# Mutating an antibody Fv against a c-type cytochrome

The target is a c-type cytochrome from Pseudomonadota: MAKSFAPLLGVTALLCLPALADQDPTARGQALFTGEATPACAICHTLAAAGTSGQIGPNLDELGPTADMVRNAVSRGVGVMPAYADALSSDDIEALVTFVTDATGGD

The starting Fv, with heavy (HC) and light (LC) chains each numbered sequentially: VH: QVQLQQSGAELARPGASVKLSCKATGYTFTDHAIQWVKQRPGQGMEWIGAIIPELDYTRYTQKFKGKATLTADKSSSTAFMQLRSLASEDSAVYYCARDASGRGFDGFAYWGQGTTLTVSS VL: QAVVTQESALTTSPGETVTLTCRSSTGAEDVLLLANWVQEKPDHLFTGLIGGTSNRTPGVPARFSGSLIGDKAALTITGAQTEDEAIYFCALAYSDLWVFGGGTKLTVL

Co-folded model of the target and the binder:
């Protein structure tokens, strides 16, 4: 989403809504989960809310991870799971945390 | 039927390198990680690391970074571990293992028969 | 750093129920959620029994079950048999690695 920061007030201002893309951490987390993280979480994990069926890692609906579990696993890895702290910002990691915990009912 | 068939026993001199293999049959190789474990008599079990063939992604414990290199050949469904700069403490039985369900958290369900490495001066 | 602690040895008899335990030195309970139990029989014959704390590997006899008991992962053998004499390892998943316990030698007399 390469959006200019120009205002959308007026004809060209229709292109300037940059803050709206950043207001939904669940949407950002879903985008990271399904494709924008490298590797995508979807390749390894099943999560019904994302429509994914990866089998290399745990089924997240069954695991029901807490926010701290998701944050720690994504940041530092766990077992065979990749660590993402060098590739994702802390805001991106929190977006994944929010998406997964909202989707699975975790804390 | 899941099988992990490992290469035969190795005898090496200090300073040499060896490449161990783990051929997987009975499942889709790219659906699972392969994990590697070292066992020395009286020393228990040490996790060396893992490879995810679908991603060509590897993880190692700190102790084995620089010692072990994990690779996989998808076309032959074979995982490899190279050990370099061999020393007497590298004498051990080395295992590959796979999870039961592809979920990662049952990661040591199926085991190879082990490869015995002896490093003698 | 992290140490996974198991009983060094246990003795039981055929038909008895025996429980093996596995504890993390860090006290973190989330590492127990991924607990694996592995059986080693003579000649380096390894069989995975339990993963994900309680998920039995297909083909493993139903007398083997996994659970959490307090701050420990547990492997319970309900109605032990003479062929269950083996060494049992627990493995726990930490942030960067798997750590194995020292193994419990189970004797069935």
């Amino acid at each position: 989403m390469a959006k200019s920061f120009a205002p959308l007030l007026g004809v060209t201002a229709l292109l300037c809504l940059p803050a709206l893309a950043d207001q939904d951490p669940t949407a950002r987390g879903q985008a990271l989960f399904t494709g924008e993280a490298t590797p995508a979480c979807a390749i390894c994990h099943t999560l019904a809310a994302a429509g994914t069926s990866g089998q290399i890692g745990p089924n997240l609906d069954e695991l029901g991870p807490t926010a701290d579990m998701v944050r720690n696993a994504v940041s530092r890895g766990v077992g065979v799971m990749p660590a993402y702290a060098d590739a994702l910002s802390s805001d991106d990691i929190e977006a994944l945390v929010t998406f997964v915990t909202d989707a699975t009912g975790g804390d | 039927q899941v099988q992990l068939q490992q290469s035969g026993a190795e005898l090496a001199r200090p300073g040499a390198s060896v490449k161990l293999s783990c051929k997987a049959t009975g499942y889709t190789f790219t659906d699972h990680a392969i994990q590697w474990v070292k066992q020395r008599p009286g020393q228990g079990m040490e996790w060396i690391g893992a490879i995810i063939p679908e991603l060509d992604y590897t993880r190692y414990t700190q102790k084995f970074k620089g010692k072990a290199t994990l690779t996989a050949d998808k076309s032959s469904s074979t995982a490899f571990m190279q050990l370099r700069s061999l020393a007497s403490e590298d004498s051990a039985v080395y295992y590959c293992a796979r999870d039961a369900s592809g979920r990662g958290f049952d990661g040591f369900a199926y085991w190879g028969q082990g490869t015995t490495l002896t490093v003698s001066s | 750093q992290a140490v996974v602690t198991q009983e060094s040895a246990l003795t039981t008899s055929p038909g008895e129920t025996v429980t093996l335990t596995c504890r993390s030195s860090t006290g973190a309970e989330d590492v127990l959620l991924l607990a694996n139990w592995v059986q080693e029989k003579p000649d380096h014959l390894f069989t995975g029994l339990i993963g994900g704390t309680s998920n039995r590997t297909p083909g493993v006899p139903a007398r083997f079950s996994g659970s959490l008991i307090g701050d420990k992962a547990a492997l319970t053998i309900t109605g032990a048999q003479t062929e269950d004499e083996a060494i049992y390892f627990c493995a726990l998943a930490y942030s960067d690695l798997w750590v194995f316990g020292g193994g419990t030698k189970l004797t069935v007399l």

Nothing here is measured, and all structures and binding effects are computational predictions.

## CDR-H2 and CDR-H3

Given HC I52V + L55N, the variant is expected to bind far more weakly than its parent, the starting Fv. In the parent's CDR-H2, HC I52 rests against target I56, while HC L55 meets target P39 and I43. The variant cannot be placed reliably. Shortening one side chain and making the other polar probably weakens this hydrophobic patch, though their effects can't be separated.

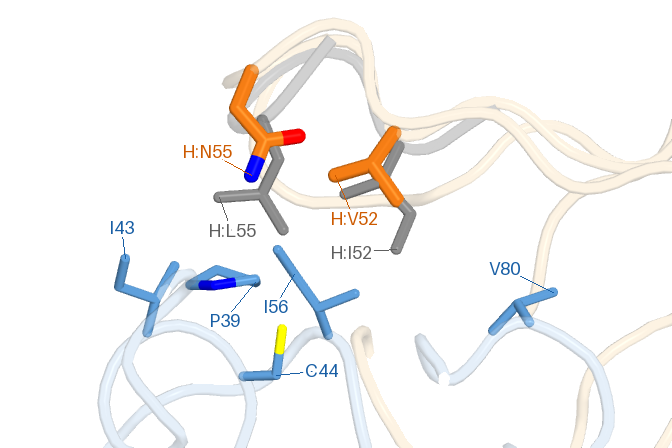
HC I52V + L55N laid onto the parent's pose near target P39, I43, I56 and V80, with old side chains gray, new ones orange and target residues blue. The close-ups each come from a single predicted structure, whose polar contacts are dashed; the text counts only contacts that most of the models share.

For predicted binding, HC R103S is beneficial. The CDR-H3 arginine only grazes target P58, N59 and E62, and the serine holds no consistent contact. HC A33 also loses touch with target V80, so added contacts don't explain the gain. Perhaps a long, flexible side chain costs more here than it returns. This variant becomes the parent.

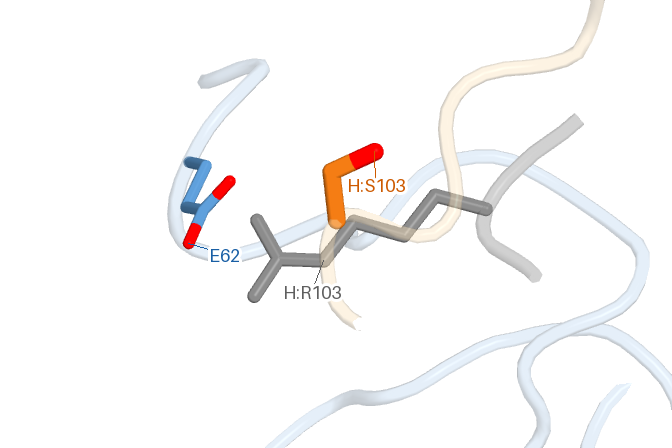
HC R103S near target E62, with the old binder laid onto the new pose.

Introduced alone, HC I52F sharply lowers the predicted affinity. The isoleucine's contact with target I56 gives way to a complex with no dependable pose. Phenylalanine is hydrophobic too, so I suspect this CDR-H2 site needs a particular shape as well.

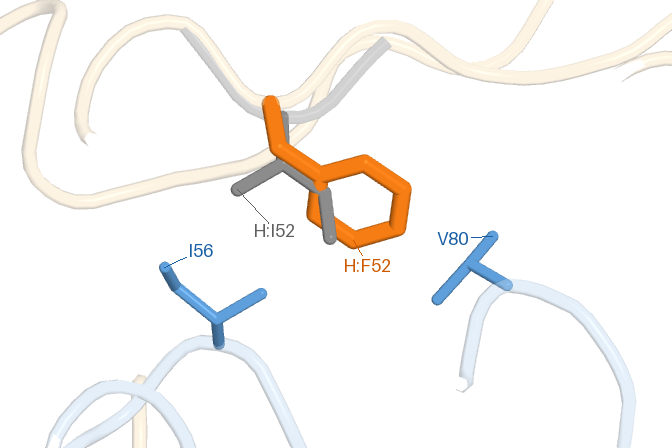
HC I52F laid onto the parent's pose beside target I56 and V80.

## CDR-L3 and other loops at the rim

The HC S103R + LC S95D variant is modelled to engage the target less strongly than the parent. HC S103 has no lasting contact, whereas LC S95, in CDR-L3, lies against target R76 and makes a backbone-to-backbone hydrogen bond with target V78. The variant's pose is too uncertain to show whether the aspartate pairs with that arginine. Undoing HC R103S could itself account for the drop.

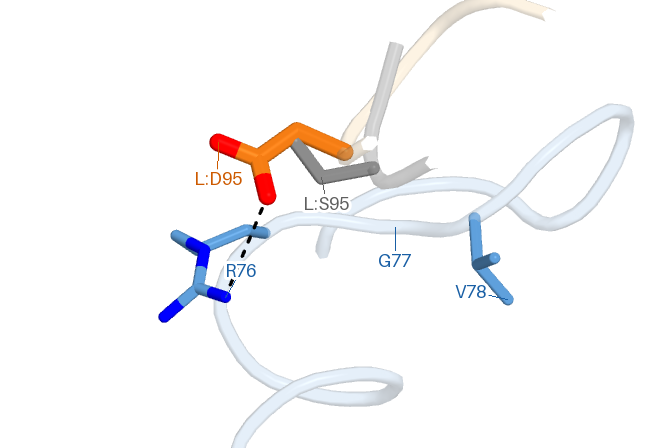
LC S95D beside target R76, G77 and V78.

With LC D30V + S95F, expect binding to fall short of the parent's. In CDR-L1, the aspartate touches target M69 but the valine finds no regular partner. LC F95 lies against target N72 and R76, without the serine's backbone bond to target V78, and HC F105 leaves target E62. The added hydrophobic surface apparently doesn't repay these losses.

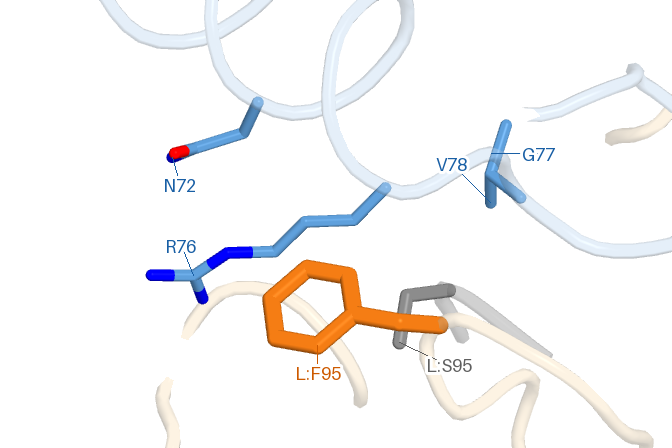
LC S95F with target N72, R76, G77 and V78.

As far as computed binding goes, HC D31N is about neutral. The CDR-H1 aspartate brushes target Q55 and I56, and the asparagine hydrogen-bonds to that glutamine, while HC F105 loses target E62. An exposed hydrogen bond competes with water, which may be why it buys so little. The parent stays.

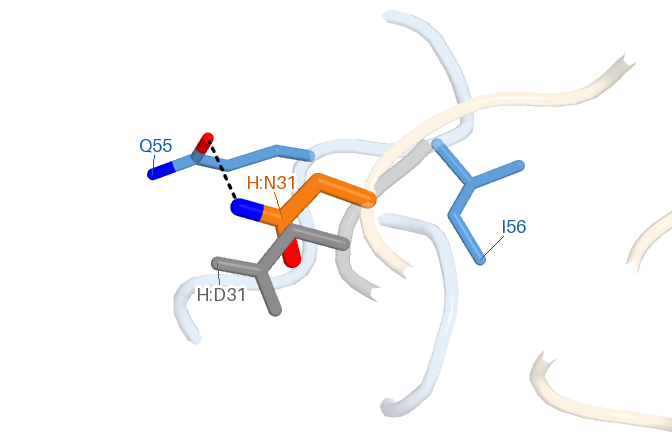
HC D31N next to target Q55 and I56.

## Around target I56 and V80

Introducing HC E54L + D106Y greatly improves the predicted affinity. In CDR-H2, a glutamate that hardly reaches target I43 becomes a leucine seated against target I56. In CDR-H3, the aspartate touches only target V80, while the tyrosine contacts target P58 and V80 and hydrogen-bonds to the backbone of target V78, V80 and M81.

Elsewhere, HC A33 regains target V80 and LC L34 meets target M69, while HC F105 loses target E62 and LC W98 loses target G79. Both mutations remove an acid from beside nonpolar surface, and tyrosine offers a ring for packing plus a hydroxyl for the backbone. That plausibly explains the gain, but the credit belongs to the pair, and both go into the new parent.

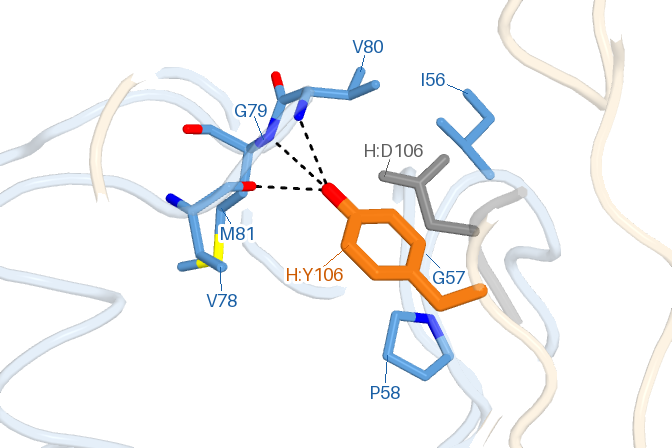
HC D106Y among target I56, P58, V78, V80 and M81.

The HC R59Y variant is predicted to hold the target far less tightly than this parent. The CDR-H2 arginine hydrogen-bonds to the backbone of target G79 and M81 and leans on target V80 and M81. Tyrosine retains only target V80, through packing and a bond to its backbone. HC A33 and Q35 lose that valine, and framework HC W47 loses target G79. A rigid ring probably can't replace arginine's reach and spread of hydrogen-bond donors.

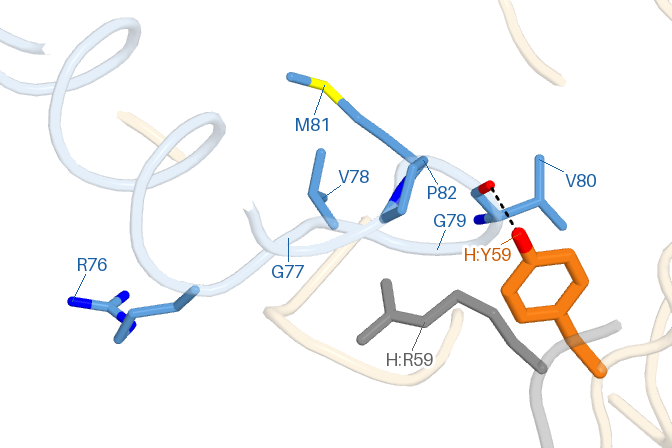
HC R59Y beside the target stretch from R76 to P82.

## The light-chain side

Given LC D30W, the variant should roughly equal the parent in predicted binding. The CDR-L1 aspartate skims target D68, M69 and N72, and the tryptophan settles against the latter two. Extra contact at this edge seems to count for little, so the aspartate stays.

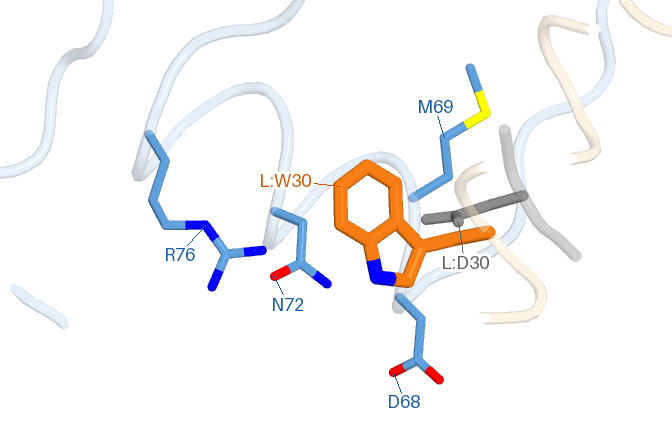
LC D30W near target D68, M69, N72 and R76.

In terms of modelled binding, LC Y94N is beneficial. This CDR-L3 tyrosine is by now in only faint contact with target G77, V78 and G79, and the asparagine has no stable partner. The changes are around it: HC R59 gains a hydrogen bond to the backbone of target R76, LC D96 gains a backbone-to-backbone bond with target G79, and LC S95 lets go of target R76. Removing the ring may let the loops settle differently. This is the new parent.

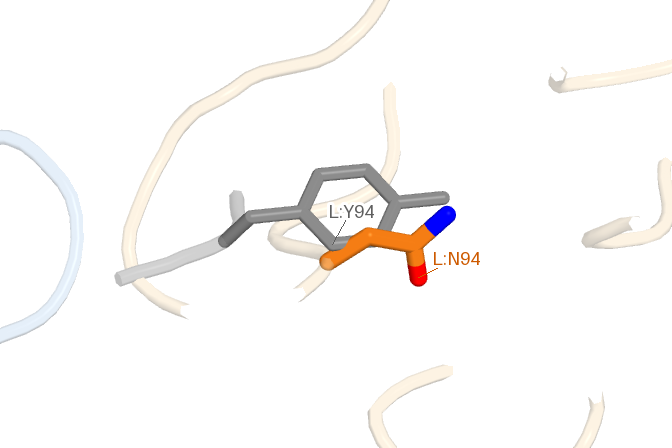
LC Y94N, with no target residue close enough to be drawn.

## CDR-H3 and target residues 55 to 63

Introduced together, HC S101H + S103Y severely compromise the predicted affinity. HC S101 just brushes target Q55, and the histidine hydrogen-bonds to its backbone. However, HC S103 in this parent makes a backbone-to-backbone bond with target N59, which the tyrosine replaces with nothing consistent. HC Y106 also loses its packing against target V78. The larger side chains may shift CDR-H3, though neither is tested alone.

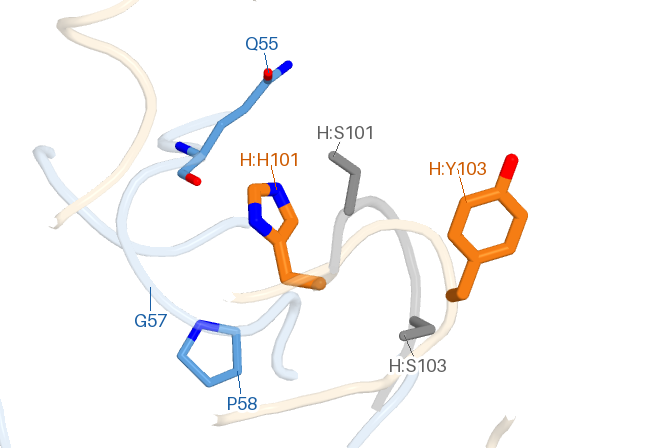
HC S101H + S103Y near target Q55, G57 and P58, with the old binder laid onto the new pose.

The HC F105L + LC D96K variant engages the target far less strongly than the parent in the prediction. At HC 105, either side chain only grazes target P58. In CDR-L3, the aspartate lies against target R76 and bonds through its backbone to target G79, while the lysine merely brushes target G77 and G79. The hydrogen bonds from HC R59 to target R76 and from HC S103 to target N59 disappear, as does LC L34's contact with target M69. Repulsion between lysine and the target arginine is plausible, but HC F105L could contribute too.

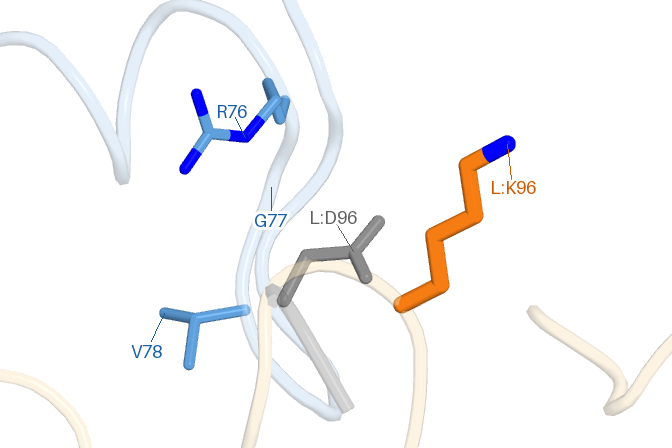
LC D96K near target R76, G77 and V78.

With HC G104A, the variant is expected to bind about as well as the parent. The glycine's backbone hydrogen bond to target E62 is exchanged for alanine packing against target E62 and L63, and HC L54 loses target I56. It looks like an even trade, and the glycine stays.

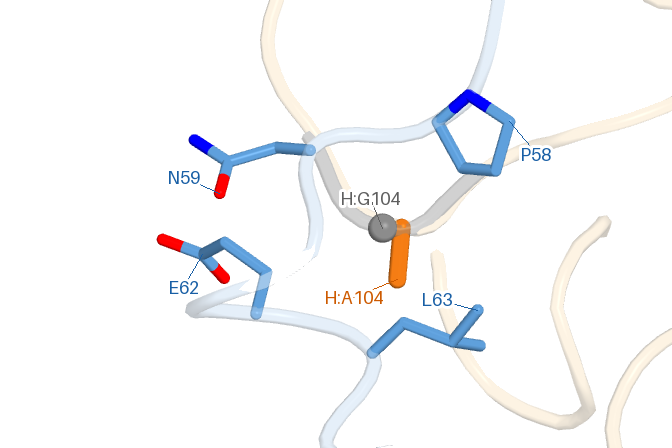
HC G104A with target P58, N59, E62 and L63.

## The heavy chain along target residues 76 to 83

Where predicted binding is concerned, HC R59H is highly detrimental. The arginine now hydrogen-bonds to the backbone of target R76, G79 and M81 and touches target G77. Histidine scarcely reaches target G79, and LC D96 loses its backbone bond there. As with tyrosine, the likely trouble is a ring that can't span this run of backbone.

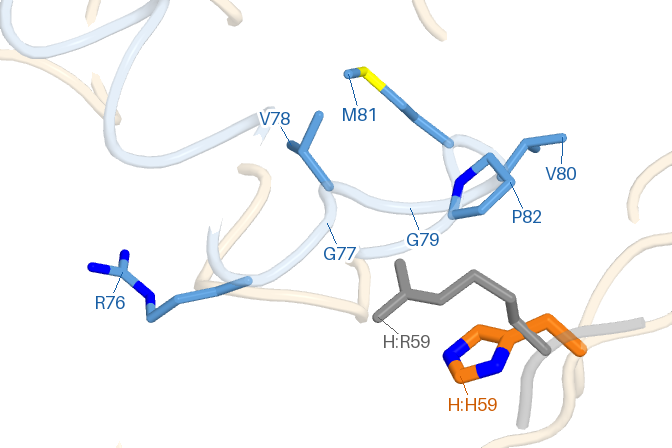
HC R59H beside the target stretch from R76 to P82.

Putting in HC Y57R cuts the computed affinity steeply. Both side chains at this CDR-H2 position contact target P82. HC R59 picks up packing against target G79, while LC D96 loses its bond to that glycine. These shifts don't fully explain so large a drop. My guess is that proline prefers an aromatic face, or that another positive charge near HC R59 is unwelcome.

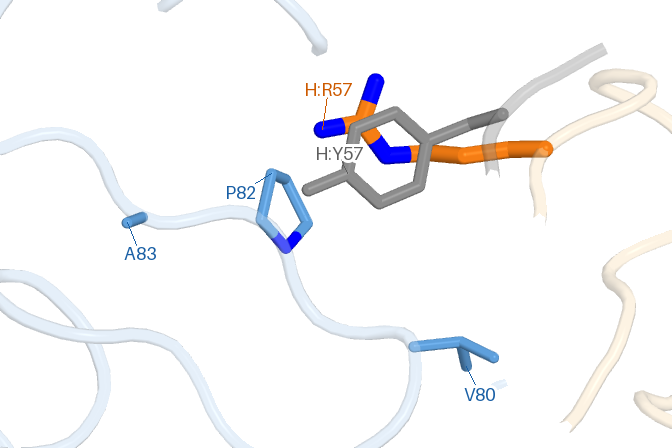
HC Y57R next to target V80, P82 and A83.

The HC S103R + Y106N variant is predicted to bind far less strongly than the parent. The serine's backbone bond to target N59 goes, and the arginine only skims target E62. Asparagine keeps none of the tyrosine's packing against target P58 and V78 or its bonds to the target backbone. HC F105 gains target P58, but HC D31 loses its backbone bond with target I56. Losing the tyrosine probably matters, although arginine at HC 103 is already disfavored by itself.

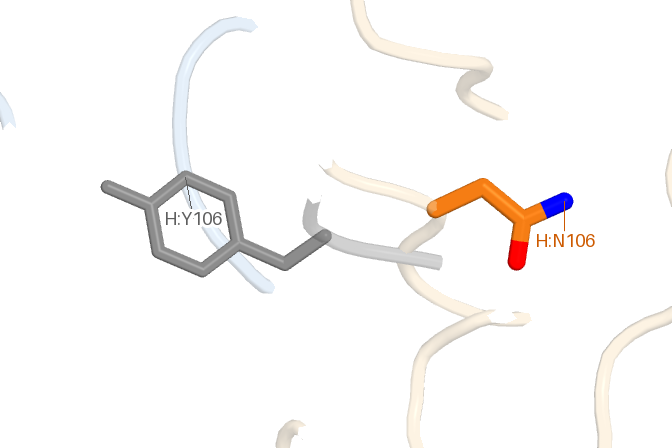
HC Y106N with the old binder laid onto the new pose and no target residue close enough to be drawn.

## What this target wants

The best design carries HC E54L + R103S + D106Y and LC Y94N. It is predicted to bind far better than the starting Fv, with a confidently modelled interface.

Its sequence is: VH: QVQLQQSGAELARPGASVKLSCKATGYTFTDHAIQWVKQRPGQGMEWIGAIIPLLDYTRYTQKFKGKATLTADKSSSTAFMQLRSLASEDSAVYYCARDASGSGFYGFAYWGQGTTLTVSS VL: QAVVTQESALTTSPGETVTLTCRSSTGAEDVLLLANWVQEKPDHLFTGLIGGTSNRTPGVPARFSGSLIGDKAALTITGAQTEDEAIYFCALANSDLWVFGGGTKLTVL

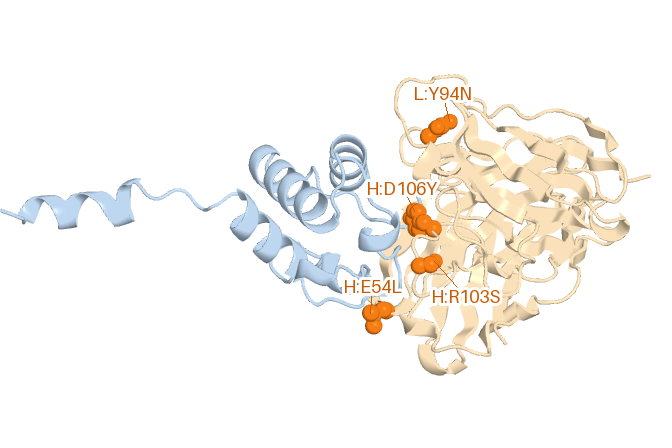
The whole final complex, with the target pale blue, the binder pale orange and side chains that differ from the start as orange spheres.

The predictions favor a binder that grips the backbone of target residues 76 to 81 and encloses target V80. Keep arginine at HC 59 and tyrosine at HC 106 for those hydrogen bonds, with HC A33, Q35, A50 and I52 around the valine. Beside them, favor aliphatic side chains at HC 52, 54 and 55 for target I56 and P39, and tyrosine at HC 57 for target P82. On the light chain, LC L33 and L34 cover target M69, and LC D96 sits against target R76. Support for HC L54, L55 and Y106 and LC D96 comes from paired mutations, so their individual shares are uncertain.

The models also prefer serine at HC 103 and asparagine at LC 94 to the larger originals. They disfavor tyrosine or histidine at HC 59, phenylalanine at HC 52, arginine at HC 57 or 103, and possibly a positive charge facing target R76. New contacts at HC 31, HC 104 and LC 30 leave predicted binding about unchanged, so check what a mutation costs its neighbors as well as what it adds.